The binder covers an acidic surface of a DUF2190 family protein from Enterobacteriaceae, made up of two loops bearing glutamate and aspartate side chains and a few neighbouring strand residues. It is an antibody Fv, with residues numbered sequentially along each chain shown. All structures and binding effects here are inferred by computation, not observed in experiments.

Target sequence: MSKNYVQDGTTVEWVNDSGKTVLSGELVVKDNLIGVAHADILQDGSGVLHTTGIFALPKEAEELTQGKRVYLRSDTATLTATESGNALVGTVWAAAETSDATVCVRLGY

Starting design: VH: QVQLVQSGAEVKKPGSSVKVSCKASGGSFIFAPRHWVRQAPGQGLEYLGYIDVFPGITNYNEKFKGRVTITADKSTSTAYMELSSLRSEDTAVYYCARRSDGGGGSSGAYWGQGTMVTVSS VL: DVVMTQSPLSLPVTLGQPASISCRSSQSLVDAAGKNALYWFQQRPGQSPRRLIYKASNRSSGVPDRFSGSGSGTDFTLKISRVEAEDVGVYYCMQDLTPPWTFGQGTKLEIK

Predicted starting complex, target first:
């Protein structure tokens, strides 16, 4: 039995230092920490981020096919398949059409 | 091969509602949005809206918002479009449509056979 | 809403001759990936629409190579290199850049 086991990595507790309230379902990207807020997290408050799972997240106007990696554009807070200048978020779980507002993404991988 | 089979023709009175079904076979029901488009006799195509079956998000053309409801039933692979407060101008053939599966496919790859809805007194 | 304008609205063509249909959008249809969110559909008499072209220039599976799409931004063209009798019907362009989907008025192709 491994003595260095701590917990399952499906969630993480996070203290909101973003400068604003983080809303439930909002994607949080801080340094290399990537997660979706489980509930509203006030500034300086503590809350839970989902680090895995499938979430419907806002996307750029482009077709996204299943299995494509997606990245967060910080300026629009929306997902794109364009890697350059954007933070990796996860993988497209179900294809989304150009005009769809959201895409289903598996966080992390 | 994806197939979309719609419910049969309907004759309705003004002020009533109609609910058209679109049953899918082949391909992924959960991962392909269902779009609804209509065509009045002798006229062009007019978009009503869609449902993204997973996670159940809908988007309606503003022209029909408040009168159109699009739903889906995963257990029967069937999408539904309901139009309420019917008027004679709603007389049209109603189509469902979806994208192809896999990469390189995009909107409008598959269409149902159409459902004629006639609104008359 | 994005306005889609087709011309001509009526297109009589002699069998074996080329046909060309124009579609203009009220705004650029270039998406975030640099692709044009422009589609062409054929509707034969009494039938459902059938997609011919996706993303401005890509033929759908099973569509004859006499059909081709071109254009970018706001101006798009569908060409039929040699019209056949089975090509009779109404042709629509459509945009899928932003909801709602909007269609051109349609171009009725007839053999003359």

## Round 1: Heavy-chain 33

What comes of changing heavy-chain proline 33 to serine, where the CDR-H1 proline only grazes target Asp100?

Predicted binding is stronger, and this variant becomes the baseline, the design on which further swaps are made. Ser33 forms a hydrogen bond with target Asp100, probably helping because its hydroxyl offers the carboxylate a donor that proline lacks. Heavy-chain Asp52 also gains a hydrogen bond to target Thr102.

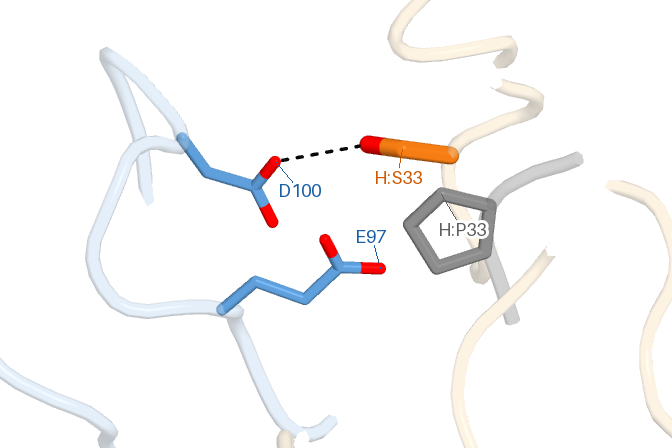
Heavy-chain proline 33 (gray) to serine (orange), with target Glu97 and Asp100 in blue. Here and below, any dashes link polar atoms that lie close in one sampled model; the text follows the consensus of the predictions, so the two can differ.

## Round 2: Heavy-chain 104

How does the design respond to swapping heavy-chain glycine 104 to arginine, at a CDR-H3 position in light contact with target Glu63, Thr65 and Ala95?

The swap weakens predicted binding and is dropped. Despite its positive charge, the arginine merely brushes Glu63 and forms no salt bridge. Heavy-chain Ser107 loses its hydrogen bond to target Glu97, suggesting that the large side chain unsettles this glycine-rich loop.

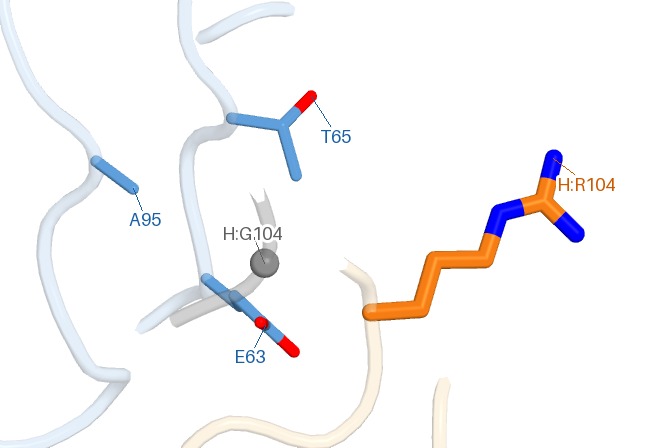
Heavy-chain glycine 104 to arginine, with target Glu63, Thr65 and Ala95.

## Round 3: Light-chain 37

What is the effect of light-chain alanine 37 to asparagine, in CDR-L1, where the alanine just reaches target Thr98?

Predicted binding is weaker, so alanine stays. The asparagine rests against Thr98 and hydrogen-bonds to it, and these added contacts do not explain the result.

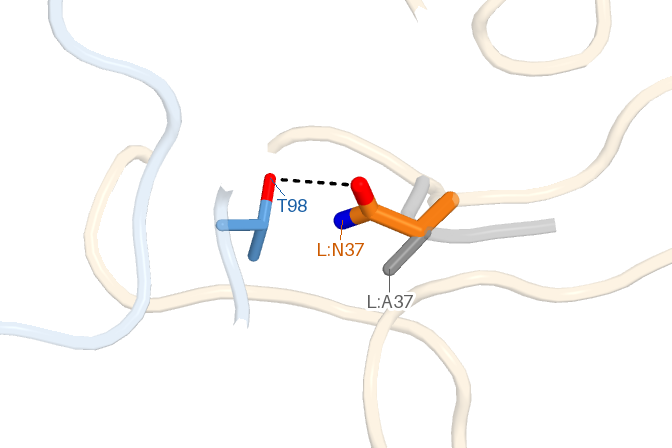
Light-chain alanine 37 to asparagine, beside target Thr98.

## Round 4: Light-chain 32 and 97

What happens when light-chain alanine 32 to serine is paired with light-chain leucine 97 to phenylalanine? The alanine, in CDR-L1, lies against target Glu60 and Glu62 and shares a backbone hydrogen bond with Ala61. The leucine, in CDR-L3, skims target Ala61, Thr98 and Ser99.

The pair makes predicted binding much weaker, and neither swap is kept. Ser32 retains the backbone bond and trades its packing for hydrogen bonds to target Ala61 and Glu62, while Phe97 makes little contact. Heavy-chain His35 and Ser107 both lose their hydrogen bonds to target Glu97. That rearrangement may be the cost, although Glu97 finds other partners, and neither swap can be blamed alone.

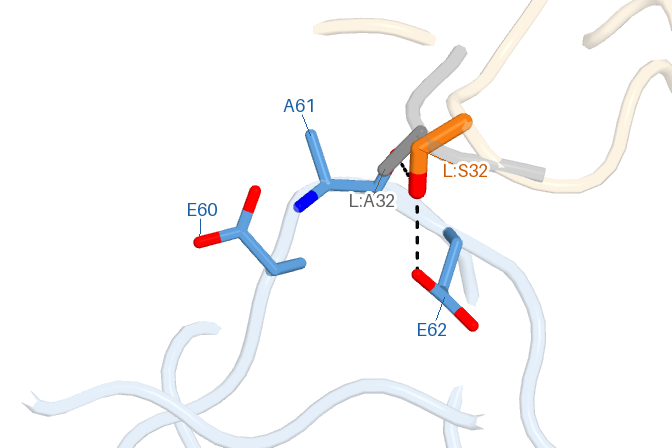
Light-chain alanine 32 to serine, with target Glu60, Ala61 and Glu62.

## Round 5: Light-chain 32 and 96

What if light-chain alanine 32 to serine comes with light-chain aspartate 96 to histidine? The alanine again sits along target Glu60 to Glu62, and the CDR-L3 aspartate has only faint contact with target Thr98 and Ser99.

Predicted binding is essentially unchanged, and the baseline stands. Ser32 adds hydrogen bonds to target Ala61 and Glu62. His96 settles against target Glu97, Thr98 and Ser99, hydrogen-bonding to Glu97 and Ser99. Bonds lost elsewhere, from heavy-chain Asp52 to target Thr102 and from light-chain Lys55 to target Thr98, may offset these gains.

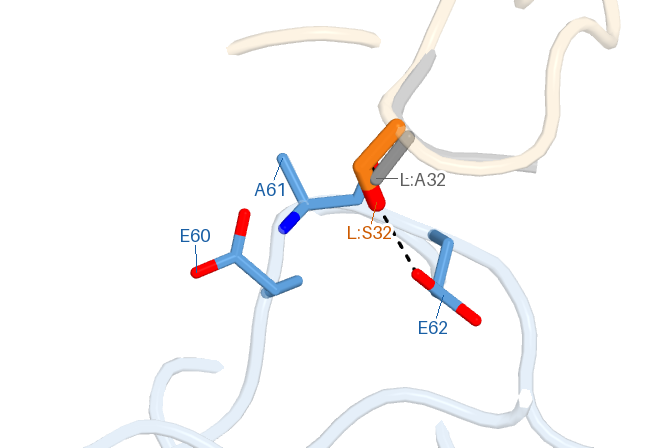
Light-chain alanine 32 to serine, alongside target Glu60, Ala61 and Glu62.

## Round 6: Heavy-chain 50 and 106

How do heavy-chain tyrosine 50 to methionine and heavy-chain serine 106 to valine fare together? The CDR-H2 tyrosine hydrogen-bonds to the backbone of target Ser99, and the CDR-H3 serine to target Glu63.

Together they give stronger predicted binding, and both join the baseline. Both hydrogen bonds disappear, leaving Met50 in slight contact with target Asp100 and Val106 with target Glu63. The contacts offer no explanation for the gain, and the credit cannot be divided between the swaps.

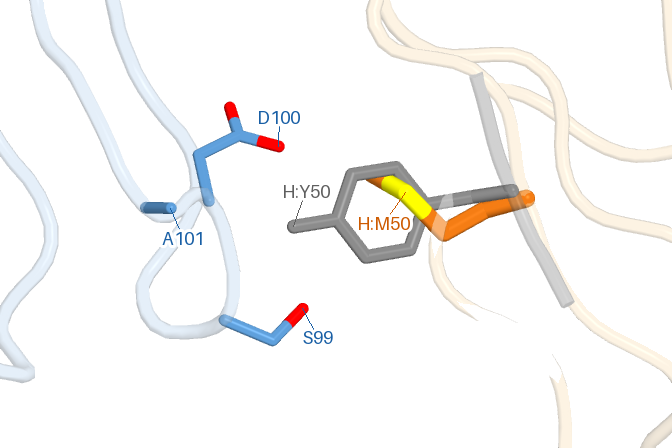
Heavy-chain tyrosine 50 to methionine, with target Ser99, Asp100 and Ala101.

## Round 7: Light-chain 101

What follows from light-chain tryptophan 101 to leucine, where the CDR-L3 tryptophan lightly touches target Glu97 and Ser99?

Binding is predicted to be weaker, and tryptophan remains. The leucine only grazes Ser99. Heavy-chain Ser33 loses its hydrogen bond to target Asp100, and the CDR-H3 backbone loses those to target Gln66 and Glu63, so the large ring may help hold the heavy-chain loops in place.

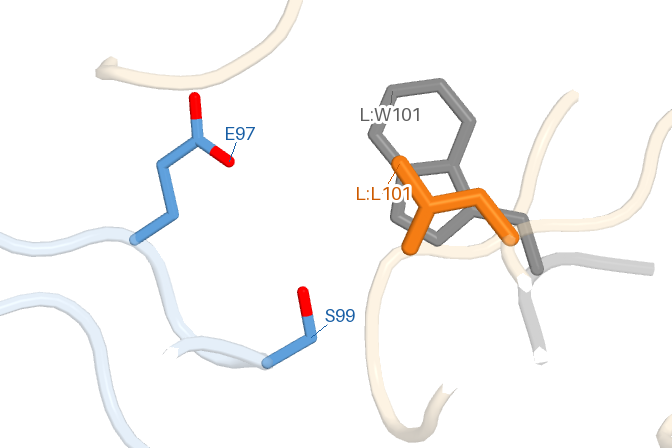
Light-chain tryptophan 101 to leucine, with target Glu97 and Ser99.

## Round 8: Heavy-chain 52

What does heavy-chain aspartate 52 to glutamate do, given that this CDR-H2 aspartate sits near the like charge of target Asp100?

It strengthens predicted binding and is carried forward. Glu52 is still close to that negative charge, but it now lies against target Asp100 and Ala101 and hydrogen-bonds to the backbone of Ala101 and Thr102, as well as the Thr102 side chain. Since the charge is the same, the reach of one extra methylene is the likely advantage.

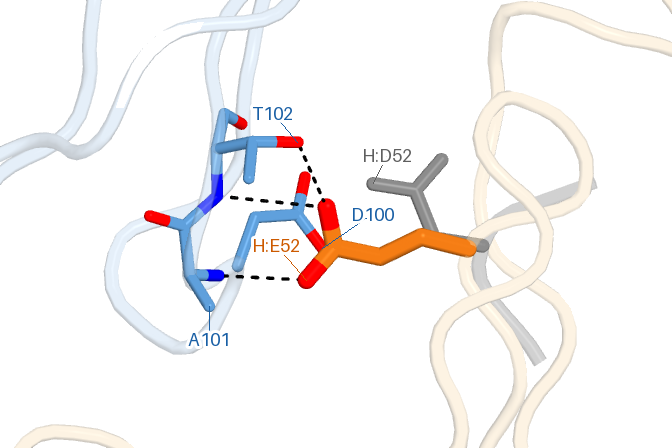
Heavy-chain aspartate 52 to glutamate, with target Asp100, Ala101 and Thr102.

## Round 9: Heavy-chain 35 and light-chain 32

What results from heavy-chain histidine 35 to glycine plus light-chain alanine 32 to glycine? The CDR-H1 histidine presses against target Glu97 and hydrogen-bonds to it, while the alanine rests on target Glu60 and Glu62.

Predicted binding is far weaker, and the baseline is retained. Gly35 has no lasting target contact, and Gly32 keeps only the backbone bond to target Ala61. Heavy-chain Arg99 leaves target Ala95 for Ser99 and Asp100. Removing side chains from both acidic loops' contact sites plausibly loosens the fit, though each swap's share is unknown.

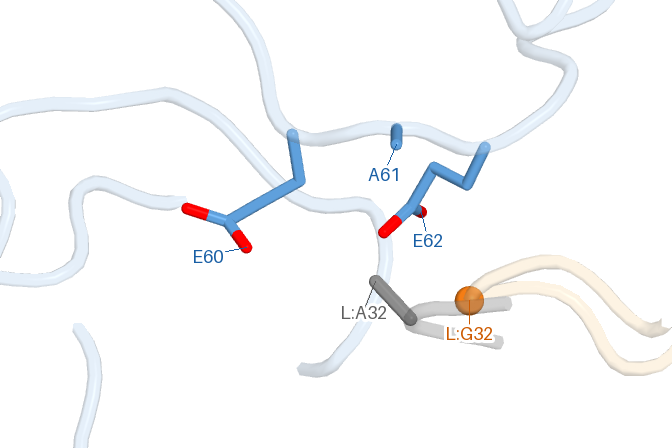
Light-chain alanine 32 to glycine, with target Glu60, Ala61 and Glu62.

## Round 10: Light-chain 96

How does light-chain aspartate 96 to histidine behave by itself, replacing a side chain that just brushes target Thr98 and Ser99?

On this baseline it leaves predicted binding weaker and is set aside. The histidine lies along target Glu97 to Ser99 and hydrogen-bonds to Ser99, while light-chain Trp101 loses its own bond to that serine. The new contact may therefore displace a more useful one.

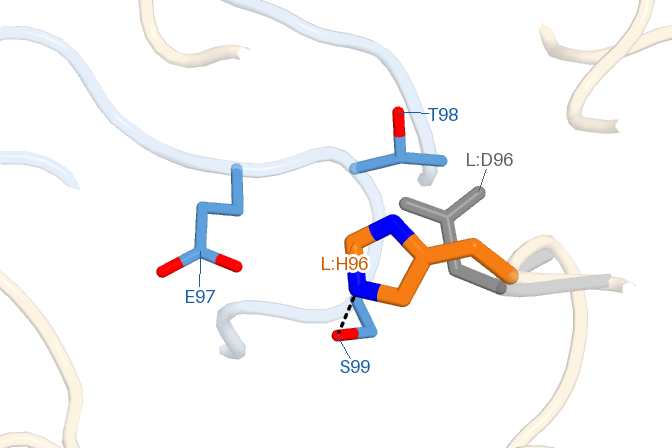
Light-chain aspartate 96 to histidine, with target Glu97, Thr98 and Ser99.

## Round 11: Heavy-chain 33

What about heavy-chain serine 33 to aspartate, where the serine hydrogen-bonds to target Asp100?

Much weaker predicted binding results, so serine stays. The hydrogen bond is gone, and Asp33 places a negative charge near target Glu97 and Asp100. Repulsion is the likely cause, consistent with a hydroxyl donor also doing better here than proline.

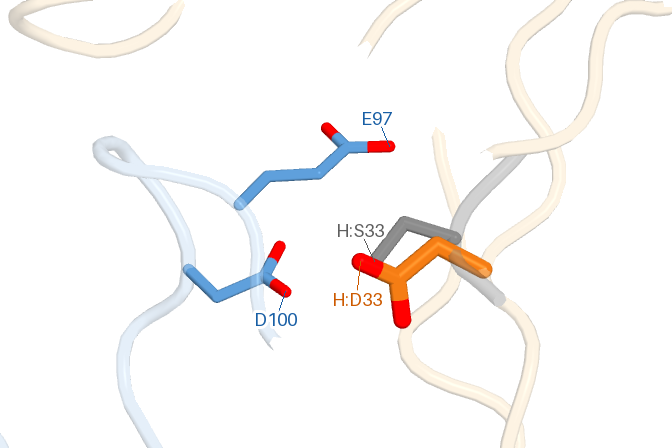
Heavy-chain serine 33 to aspartate, with target Glu97 and Asp100.

## Round 12: Heavy-chain 105 and light-chain 96

Where does combining heavy-chain glycine 105 to serine with light-chain aspartate 96 to histidine lead? The CDR-H3 glycine hydrogen-bonds through its backbone to target Glu63, and the aspartate skims target Thr98 and Ser99.

Predicted binding weakens sharply, and both swaps are discarded. Ser105 loses the bond to Glu63, and His96 rests only on Thr98. The bonds from heavy-chain Gly103 to target Gln66 and from light-chain Trp101 to target Ser99 also vanish. Because the histidine alone costs less, the serine probably adds to the loss, perhaps by restricting the loop's shape.

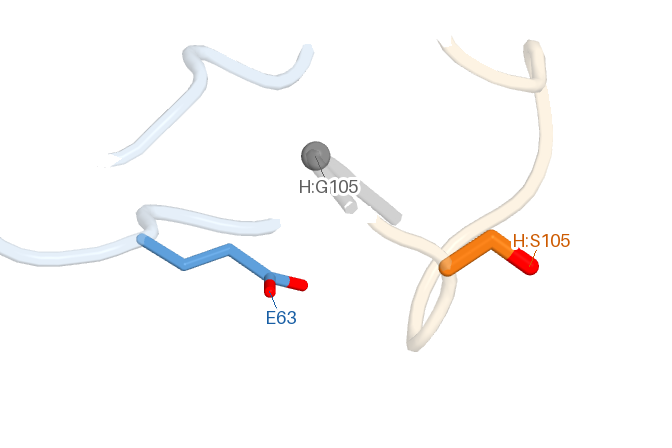
Heavy-chain glycine 105 to serine near target Glu63, with the old binder laid onto the new pose.

## Round 13: Heavy-chain 99

How does heavy-chain arginine 99 to tyrosine turn out, when the CDR-H3 arginine lies against target Ala95 and Glu97 and hydrogen-bonds to the Ala95 backbone?

With tyrosine, predicted binding is weaker, so arginine is kept. The tyrosine reproduces those contacts, although light-chain Trp101 loses its bond to target Ser99. Arginine's positive charge may suit these acidic surroundings better than a neutral ring.

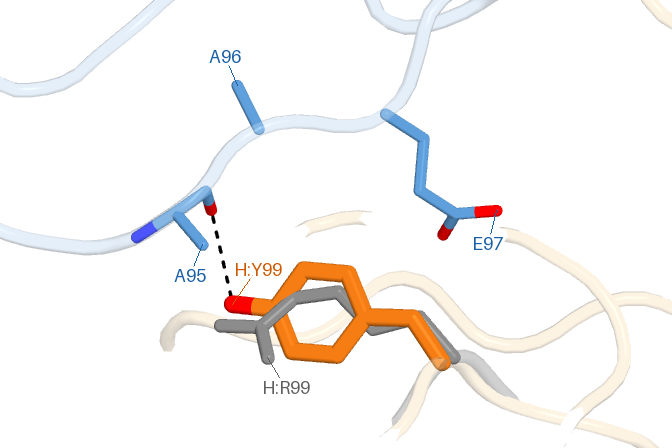
Heavy-chain arginine 99 to tyrosine, with target Ala95, Ala96 and Glu97.

## Round 14: Heavy-chain 103

What is the outcome of heavy-chain glycine 103 to lysine, where the CDR-H3 glycine shares a backbone hydrogen bond with target Gln66?

Predicted binding comes out weaker, leaving the baseline as it is. The lysine loses that bond and only grazes target Thr65 and Gln66. Heavy-chain Val106 gains contacts with target Glu63 and Glu97, but heavy-chain Phe54 comes away from target Cys104. Glycine probably permits a backbone shape that lysine adopts less readily.

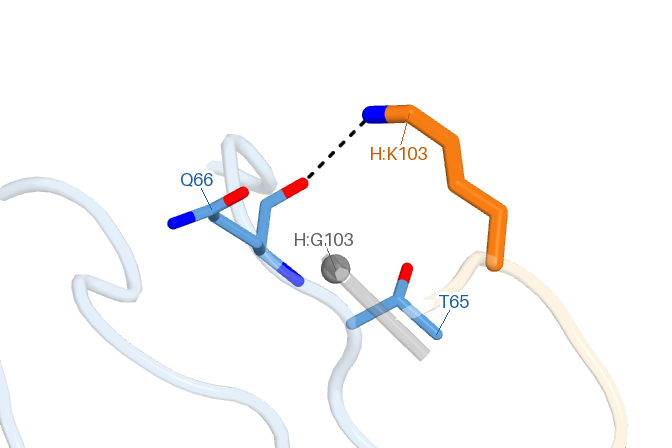
Heavy-chain glycine 103 to lysine near target Thr65 and Gln66, with the old binder laid onto the new pose.

## The resulting design

Which variant ranks highest overall? It is the baseline from round 8, with far stronger predicted binding than the start. Its swaps are all in the heavy chain: proline 33 to serine, tyrosine 50 to methionine, aspartate 52 to glutamate and serine 106 to valine.

Final design: VH: QVQLVQSGAEVKKPGSSVKVSCKASGGSFIFASRHWVRQAPGQGLEYLGMIEVFPGITNYNEKFKGRVTITADKSTSTAYMELSSLRSEDTAVYYCARRSDGGGGVSGAYWGQGTMVTVSS VL: DVVMTQSPLSLPVTLGQPASISCRSSQSLVDAAGKNALYWFQQRPGQSPRRLIYKASNRSSGVPDRFSGSGSGTDFTLKISRVEAEDVGVYYCMQDLTPPWTFGQGTKLEIK

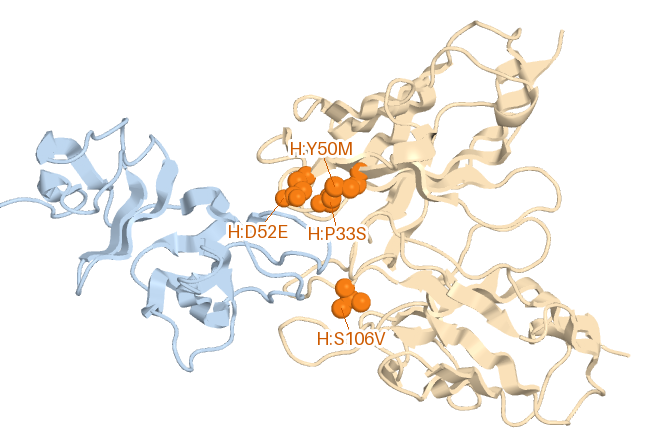
The whole final complex, with the target pale blue, the binder pale orange and the side chains that differ from the start as orange spheres.

## What the target wants

What do the predictions favor? Around target Glu97 and Asp100, they favor hydrogen-bond donors and a positive charge, supplied by heavy-chain Ser33, His35, Ser107 and Arg99. Heavy-chain position 52 does better with glutamate, long enough to reach target Ala101 and Thr102. Heavy-chain Met50 and Val106 are favored as a pair. Heavy-chain Phe31, Phe54 and Pro55, which no round varies, cover the hydrophobic patch of target Ala56, Trp93, Ala94 and Cys104.

Along the target loop from Glu60 to Gln66, the predictions favor a close backbone approach through small residues: heavy-chain Gly103 and Gly105, with glycine between them. Light-chain Ala32 also bonds to this loop's backbone, and light-chain Lys55 forms a salt bridge with target Glu63. Elsewhere in the light chain, Ala37, Asp96 and the bulky Trp101 are preferred to the single swaps tried.

The predictions argue against an acid at heavy-chain 33, side chains in place of those CDR-H3 glycines, and trimming heavy-chain His35 and light-chain Ala32 together. An added positive charge or a new hydrogen bond is not in itself enough to strengthen predicted binding to this surface.